Student: A tryptophan sits on one helix of the site on this target, a NIPSNAP family protein from Actinomycetes. The binder is a nanobody, numbered sequentially along its chain.

The target is: MFYEIRRENGFPGKGDDLARSMADQVIPVHEANGMTVLGSFRIPDEDAVVWIRRFTSVAEKVEILEAVHESAEWQGIEEAVAGVVKNSETTRLEALPGSALQ

The starting binder is: QVQLQESGGGLVQAGESLRLSCAASGGTLSIFAMGWFRQAPGKEREFVASIFWSSGSTYAMDFVKGRFTISRDNSKNTLYLQMNSLKPEDTAVYYCAAEDDWFFIWRPEGPNYWGQGTQVTVSS

Structure prediction before any mutation:
């Protein structure tokens, strides 16, 4: 079991559009395909959103992402999402002993 | 960090074949997708083909369908592009690219990791 913190960097001036797209479309599509999303956050002074995901294995992550990619819902929003997300960064995390997220 | 290194570029005559390779190293098997882009002189970098790393499912642009085949060897963490029936318009620097998440590989801003590129030159 591992966690990821993923940062979506938006195009300049697209931070509000990015945050709306993430909350209303991107994250719901991932959750509908089995992803556990623990939280999502707008960075106030940047065109960026951070979200935290949990996976039981790398294999589970790949299965979920393939299901998202093949879904009609993702295919219907993909071009719009590509218009607000410039690039992304992902960091793999493991819970420390005593962390509230286990 | 995933590191990508292309090889197999060179000078060939129109109608000939060439196989590009891209070795992935330096990371775990967190790669979700890999693909090939190309950039001709004076043009923007354009998507050629991609493969989901685990399933092996492929996606390619129409301008190369039937001529180029993307494949991978999981045991060697290596991506391939078999290029057949090469044309002078295929002349470009070919880049290997990888994503560890979302499949935006069809545009240059999507991939998280890039190789240095390998030159392919097709003479008439």
């Amino acid at each position: 079991m591992f966690y990821e913190i993923r940062r979506e960097n938006g195009f300049p001036g697209k931070g509000d559009d990015l945050a709306r797209s993430m909350a209303d479309q991107v994250i719901p599509v991932h959750e509908a395909n089995g992803m556990t999303v623990l939280g999502s956050f707008r960075i106030p002074d940047e065109d960026a959103v951070v979200w935290i995901r949990r996976f039981t294995s790398v294999a589970e992550k790949v299965e979920i992402l393939e299901a998202v990619h093949e879904s009609a819902e993702w295919q219907g929003i993909e071009e719009a999402v590509a218009g607000v997300v410039k690039n992304s960064e992902t960091t793999r995390l493991e819970a420390l002993p005593g962390s509230a997220l286990q | 960090q995933v590191q990508l290194q292309e090889s197999g570029g060179g000078l060939v005559q129109a109608g000939e074949s060439l196989r590009l390779s891209c070795a992935a190293s330096g990371g775990t098997l967190s790669i979700f997708a890999m693909g090939w882009f190309r950039q001709a002189p004076g043009k923007e970098r354009e998507f050629v083909a991609s493969i989901f790393w685990s399933s092996g499912s492929t996606y390619a642009m129409d301008f190369v369908k039937g001529r180029f085949t993307i494949s991978r060897d999981n045991s060697k963490n290596t991506l391939y592009l078999q290029m057949n029936s090469l044309k002078p318009e295929d002349t470009a620097v070919y880049y290997c690219a990888a994503e560890d998440d979302w499949f935006f590989i069809w545009r240059p801003e999507g991939p998280n990791y890039w190789g240095q590129g390998t030159q392919v030159t097709v003479s008439s």

Tutor: That is the target's Trp74, which the binder's Phe104 rests against. Every structure and binding effect here comes from computer models, with nothing measured. Replaced residues are always the binder's, and their contact partners are the target's. Each mutant is compared with the parent sequence, the best design so far.

Student: Take D100G, W102G and I105L in CDR3. Asp100 makes a backbone hydrogen bond to Lys61, Trp102 lies against Glu8, Val81 and Val85, and Ile105 has no steady partner. Is this mutant predicted to strengthen or weaken binding?

Tutor: To strengthen it greatly, so it becomes the parent sequence. Gly100 keeps little contact, but Gly102 makes a backbone hydrogen bond to His69, Leu105 leans on that histidine, and the binder's Phe103 reaches Arg6. The flexible glycines may let the loop reseat itself, though no single replacement can be credited.

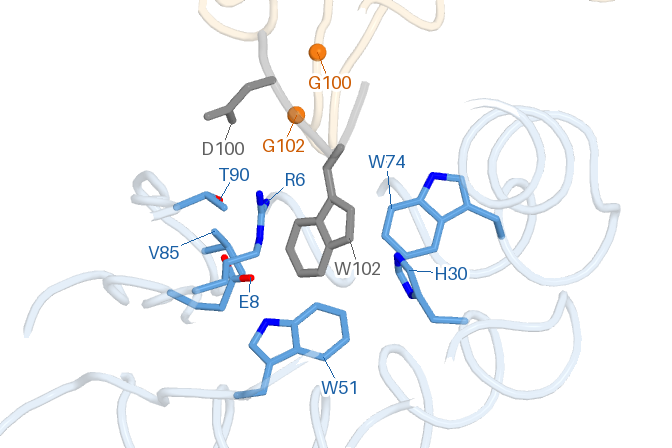
W102G and D100G near the target's Arg6, Glu8 and Trp74, with old side chains gray, new ones orange and target residues blue. Only one of the repeated predictions is pictured each time, with dashes for its possible hydrogen bonds; the description keeps to bonds found in a majority of the models.

Student: With I31Y and F52L, Ile31 only grazes Val62, while Phe52 covers Glu66, His69 and Glu70. Does predicted binding improve?

Tutor: No, it declines sharply. Tyr31 meets Val62, Leu65 and Glu66, but the pose shifts, the binder's Phe32 loses those same partners, and Leu52 hardly reaches His69. The tyrosine may be displacing its neighbor.

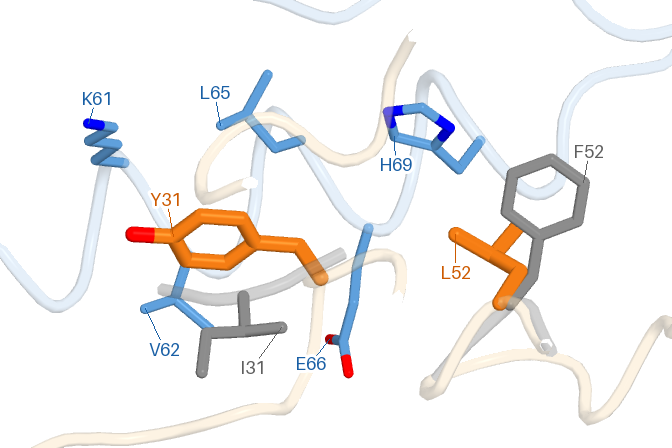
I31Y and F52L near Val62, Leu65, Glu66 and His69, with the old binder laid onto the new pose.

Student: Consider S30T and S54L. Ser30 brushes Val58 and Val62, and the backbone of Ser54 bonds to Glu66. Do they improve or worsen modelled binding?

Tutor: They improve it, and both are kept. Thr30 settles against Val58, while Leu54 retains the backbone bond and lies along Val62, Glu63 and Glu66. The added carbon probably covers more of this helix, since even glutamates have nonpolar stems.

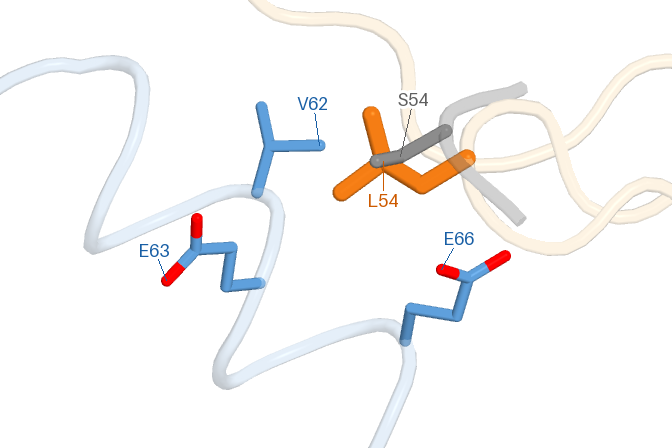
S54L beside Val62, Glu63 and Glu66.

Student: Now I31L, F32K and F103W. Ile31 skims Val62, and Phe32 contacts Val62, Leu65, Glu66 and His69. Phe103 fills a pocket of Arg6, Glu8, Val26, Trp51, Trp74, Val81 and Val85. Which way is affinity predicted to shift?

Tutor: Steeply downward, and the mutant cannot be placed reliably. Tryptophan may overfill the pocket, or lysine may suit the partly nonpolar helix poorly, but there are no contacts to judge by.

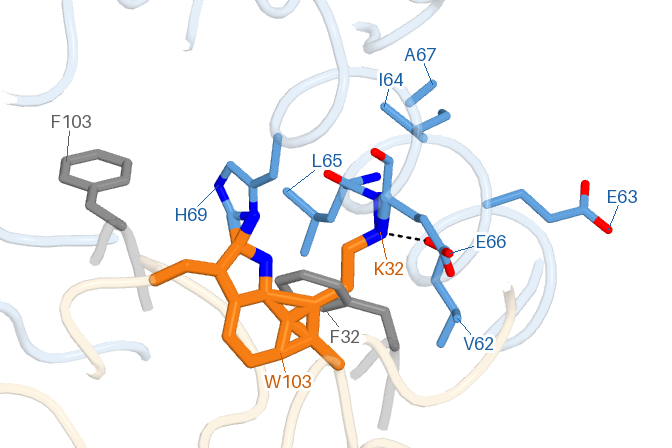
F103W and F32K, with the target's Val62, Leu65, Glu66 and His69.

Student: In S55L, F103Y and L105Y, Ser55 hydrogen-bonds to Glu66 and Glu70, Phe103 occupies the pocket, and Leu105 touches His69. Does computed binding rise?

Tutor: No, it falls a long way, again without a trustworthy pose. Leucine lacks the serine's hydroxyl and both tyrosines add bulk, so several causes are possible.

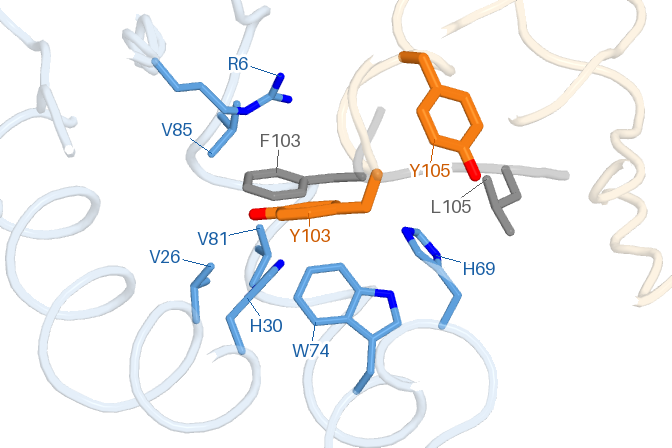
F103Y and L105Y near Arg6, His69 and Trp74.

Student: Next are L54D, F103Y and F104W. Leu54 lies along Val62, Glu63 and Glu66, Phe103 is in the pocket, and Phe104 covers Glu78, Val81, Ala82 and Val85. Where does predicted affinity move?

Tutor: Far downward. Asp54 puts a negative charge beside Glu66, and Trp104 keeps only Val85. Tyr103 bonds to Glu8 and His69, but the binder's Asp101 loses its salt bridges to Arg6 and Arg53. Repulsion and a disturbed loop probably both contribute.

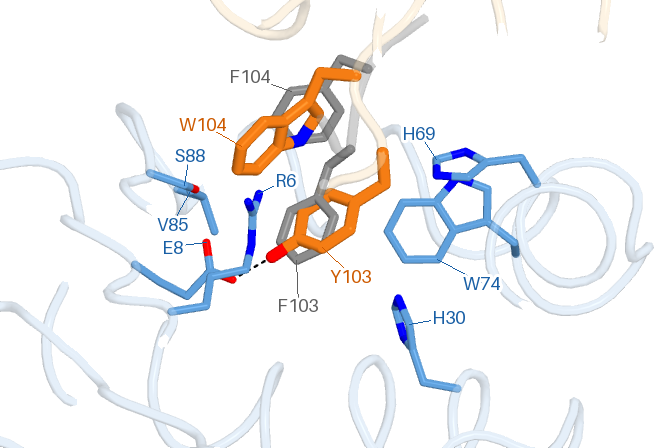
F103Y and F104W near Glu8, His69, Trp74 and Val85.

Student: What of L29Y, D101N and L105K? Leu29 brushes Val58 and Val62, and Leu105 touches His69. Asp101, though close to Glu4, forms salt bridges with Arg6, Arg53 and Lys61 and bonds to Thr90. Is binding predicted to strengthen or weaken?

Tutor: To weaken greatly. Tyr29 meets Val58, Lys105 moves to Ala82, and the binder's Phe104 loses Ala82 and Val85. Asn101 still makes hydrogen bonds but no salt bridges, suggesting that this basic cluster prefers a charged partner.

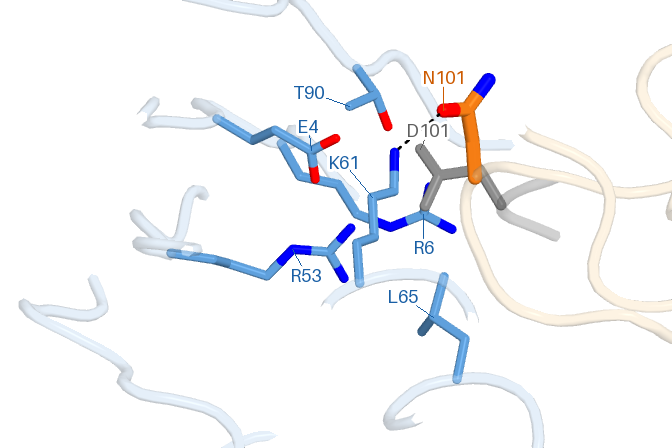
D101N among Glu4, Arg6, Arg53, Lys61 and Thr90.

Student: F52L and F103L replace the rings on Glu66, His69 and Glu70 and in the pocket. Does modelled binding improve?

Tutor: No, it declines. Leu52 keeps both glutamates, but Leu103 touches only Trp74 and Val85. Leucine probably leaves the pocket underfilled.

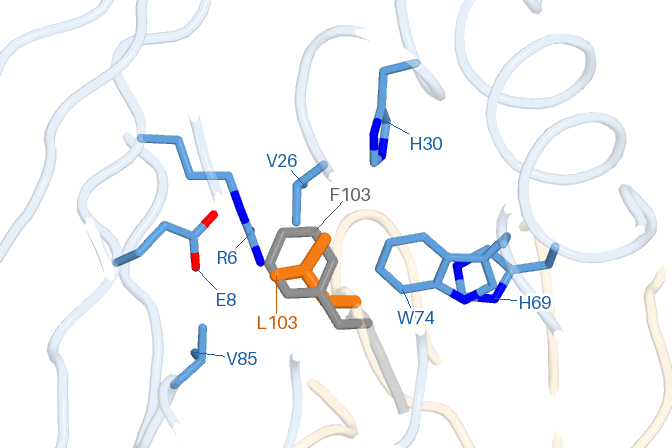
F103L with Arg6, Val26, Trp74 and Val85.

Student: For L29S, F32L and G100E, Leu29 has light contact with Val58 and Val62, and Gly100 with Lys61 and Leu65. Phe32 spans Val62, Leu65, Glu66 and His69. Is predicted binding improved or worsened?

Tutor: Improved, so all three carry forward. Ser29 and Glu100 remain marginal, Leu32 keeps only Leu65 and Glu66, and the binder's Leu54 and Ser55 lose some contacts. The contacts do not explain this gain.

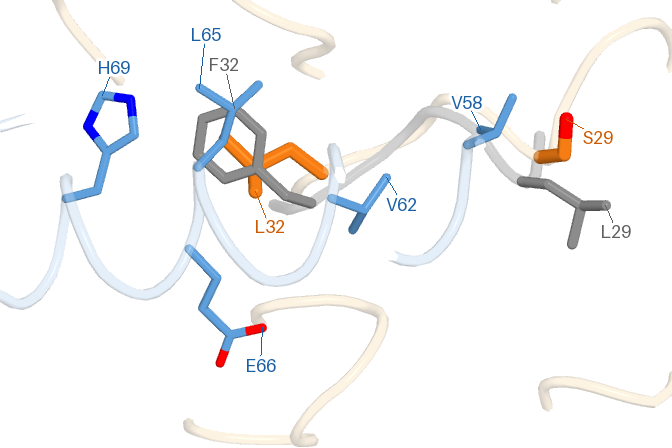
F32L and L29S near Val58, Val62, Leu65 and Glu66.

Student: Then S29I, L54T and L105R. Ser29 grazes Val58 and Val62, Leu54 now rests on Glu63, and Leu105 on His69. Which way is affinity expected to shift?

Tutor: Sharply downward. All three new side chains only skim the target. Losing the packing of both leucines is a plausible cause.

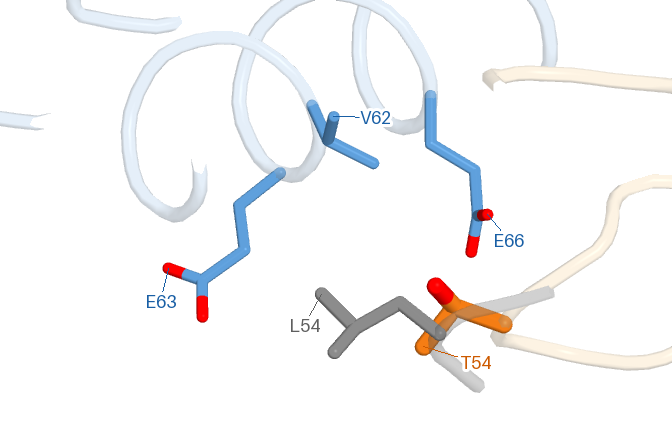
L54T beside Val62, Glu63 and Glu66.

Student: In S57A, F103Y and R107H, Ser57 brushes Glu66 and Glu70, Phe103 fills the pocket, and Arg107 forms a salt bridge with Glu79. Does predicted binding rise?

Tutor: No, it falls heavily. Ala57 stays peripheral and His107 has no steady partner. Tyr103 bonds to Glu8 but loses Trp51. The missing salt bridge or an awkwardly buried hydroxyl could be responsible.

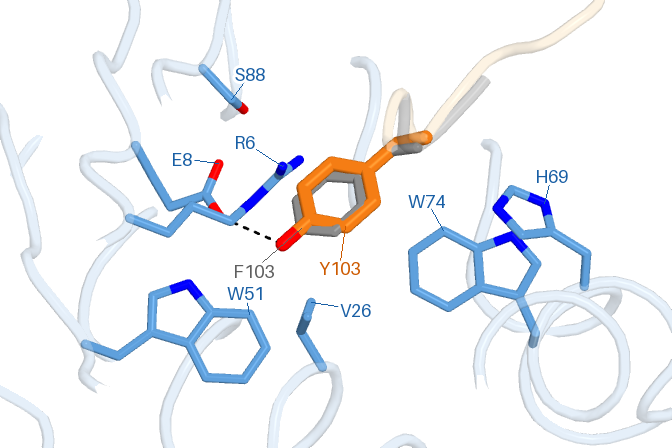
F103Y with Arg6, Glu8, Trp51 and Trp74.

Student: Take I31W, S55H and F104Y. Ile31 skims Val62, Ser55 bonds to Glu66, and Phe104 covers Glu78, Val81, Ala82 and Val85. Where does computed affinity move?

Tutor: Far downward. His55 still bonds to Glu66, but Trp31 finds no lasting contact and Tyr104 keeps only the valines. The pose shifts, perhaps to accommodate the extra bulk.

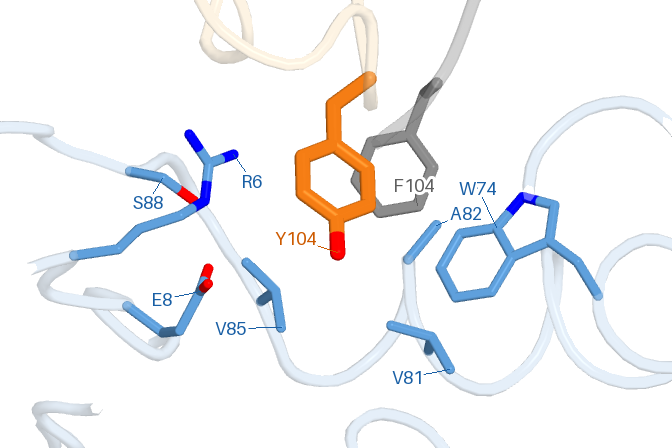
F104Y near Trp74, Val81, Ala82 and Val85.

Student: With L32Y, L105N and R107P, Leu32 contacts Leu65 and Glu66, Leu105 contacts His69, and Arg107 pairs with Glu79. Is binding predicted to strengthen or weaken?

Tutor: To weaken greatly, with no dependable pose. Proline removes a charge and restricts the backbone, which might distort CDR3, but the other replacements could matter as much.

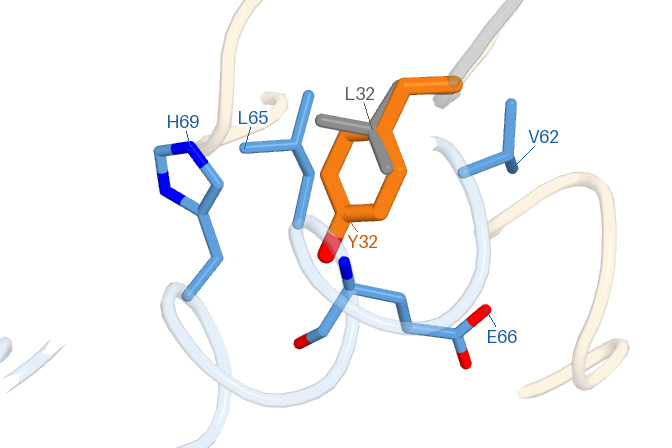
L32Y near Leu65 and Glu66, with the mutant laid onto the earlier design's pose.

Student: In T30S, F103L and P108V, Thr30 rests on Val58, Phe103 is in the pocket, and Pro108 has no steady partner. Does predicted binding improve?

Tutor: No, it declines. Ser30 only brushes the target, and Val108 finds no partner. Leu103 again reaches just Trp74 and Val85, consistent with an underfilled pocket.

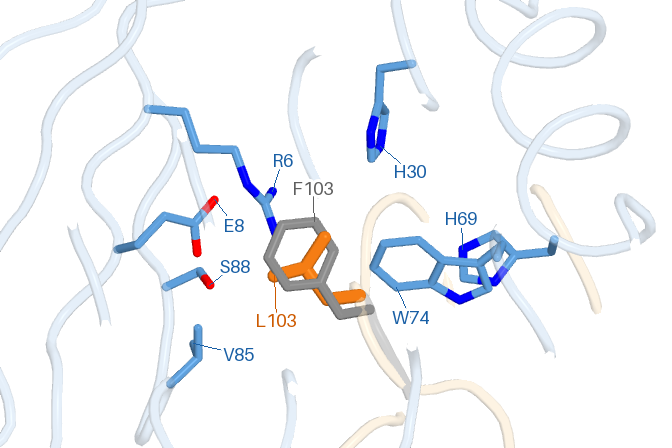
F103L with Arg6, Glu8, Trp74 and Val85.

Student: Consider L54S and D101E. Leu54 touches Glu63, while Asp101 pairs with Arg6 and Lys61 and hydrogen-bonds to Thr90 and Arg6. Do they improve or worsen modelled binding?

Tutor: They worsen it greatly. Ser54 offers only a backbone bond to Glu66. Glu101 pairs with Arg6, Arg53 and Lys61, yet loses both hydrogen bonds, and the binder's Phe103 loses Arg6. Side-chain length may matter alongside charge, though the lost leucine clouds that inference.

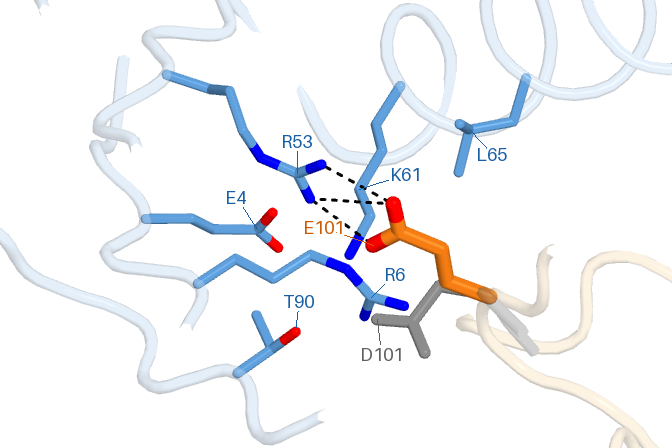
D101E among Arg6, Arg53, Lys61 and Thr90.

Student: For L32I and F104E, Leu32 contacts Leu65 and Glu66, and Phe104 covers Glu78, Val81, Ala82 and Val85. Which way is affinity predicted to shift?

Tutor: Steeply downward. Ile32 touches Val62 and Leu65, while Glu104 abandons its patch and the binder's Asp101 loses its salt bridge to Arg6. A carboxylate probably suits a greasy surface bordered by Glu78 poorly.

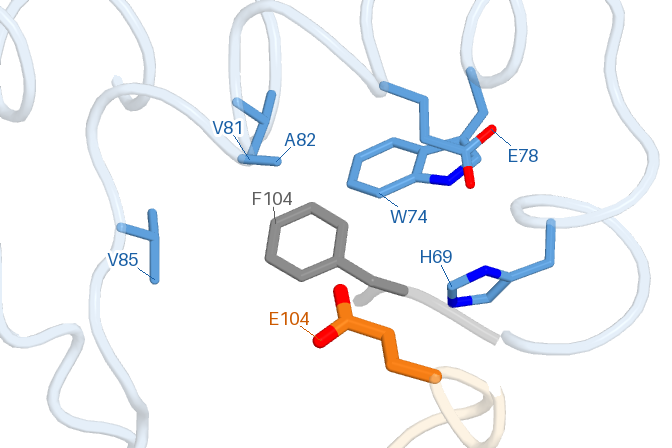
F104E near Glu78, Val81, Ala82 and Val85.

Student: In T30V, D101A and F103Q, Thr30 touches Val58, Asp101 pairs with Arg6 and Lys61, and Phe103 fills the pocket. Does computed binding rise?

Tutor: No, it falls a long way, and no convincing pose emerges. Removing the charge and the ring together probably leaves CDR3 poorly anchored.

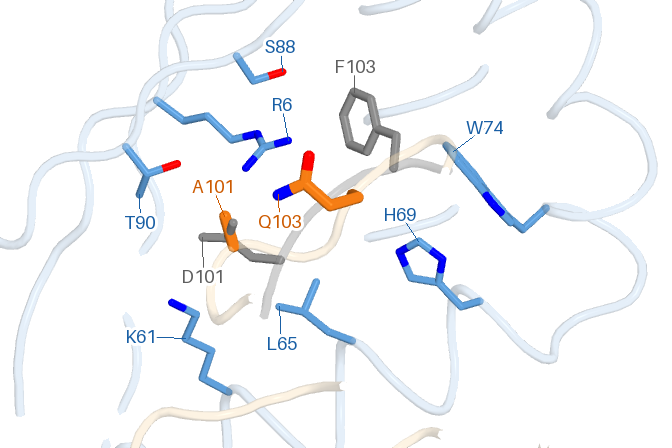
F103Q and D101A near Arg6, Lys61, Trp74 and Thr90.

Student: And F52L alone, where Phe52 covers Glu66, His69 and Glu70? Where does predicted affinity move?

Tutor: Upward, and it is kept. Leu52 holds all three partners, the binder's Trp53 and Leu54 gain backbone bonds to Glu66, and Leu54 regains Val62. The smaller side chain may let CDR2 settle closer. Its earlier losses could reflect the accompanying replacements or the different parent sequences.

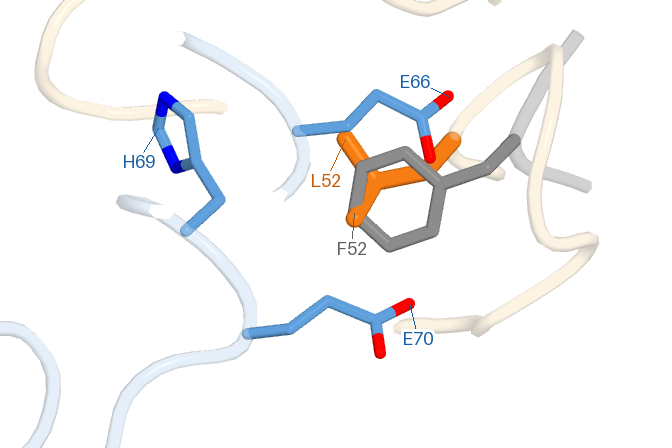
F52L beside Glu66, His69 and Glu70.

Student: Which design is best overall?

Tutor: That last mutant, predicted to bind far better than the start, with a confidently modelled interface. Relative to the start, it carries L29S, S30T, F32L, F52L, S54L, D100E, W102G and I105L.

Its sequence is: QVQLQESGGGLVQAGESLRLSCAASGGTSTILAMGWFRQAPGKEREFVASILWLSGSTYAMDFVKGRFTISRDNSKNTLYLQMNSLKPEDTAVYYCAAEEDGFFLWRPEGPNYWGQGTQVTVSS

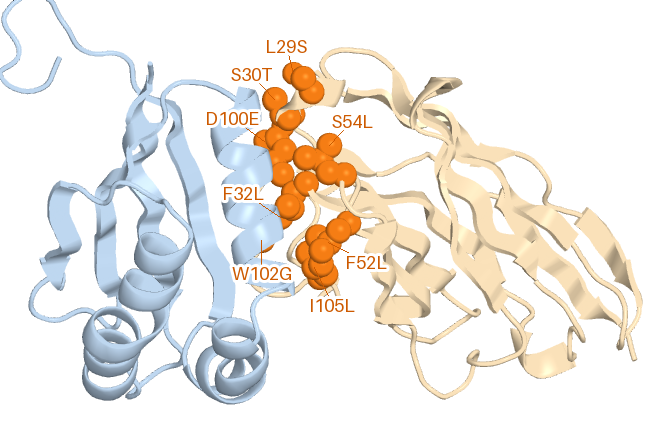
The final complex, with the target pale blue, the binder pale orange and side chains that differ from the start as orange spheres.

Student: So what does this target want from a binder?

Tutor: In the binder's CDR3, the predictions favor Phe103 in the pocket by the target's Trp74, Phe104 over Val81, Ala82 and Val85, and Asp101 facing Arg6 and Lys61. They also favor a compact Gly102 and a nonpolar Leu105 at His69, with Arg107 kept to hydrogen-bond to the target's backbone.

Along the target's helix from Val58 to Glu70, they favor threonine at binder position 30, leucines at 32, 52 and 54, and Ser55 bonding to the glutamates. They disfavor large rings at 31, acids at 54 or 104, and every substitute tried at 101, 103 or 104. Only F52L appears in isolation, so the other preferences are inferred from replacements made together.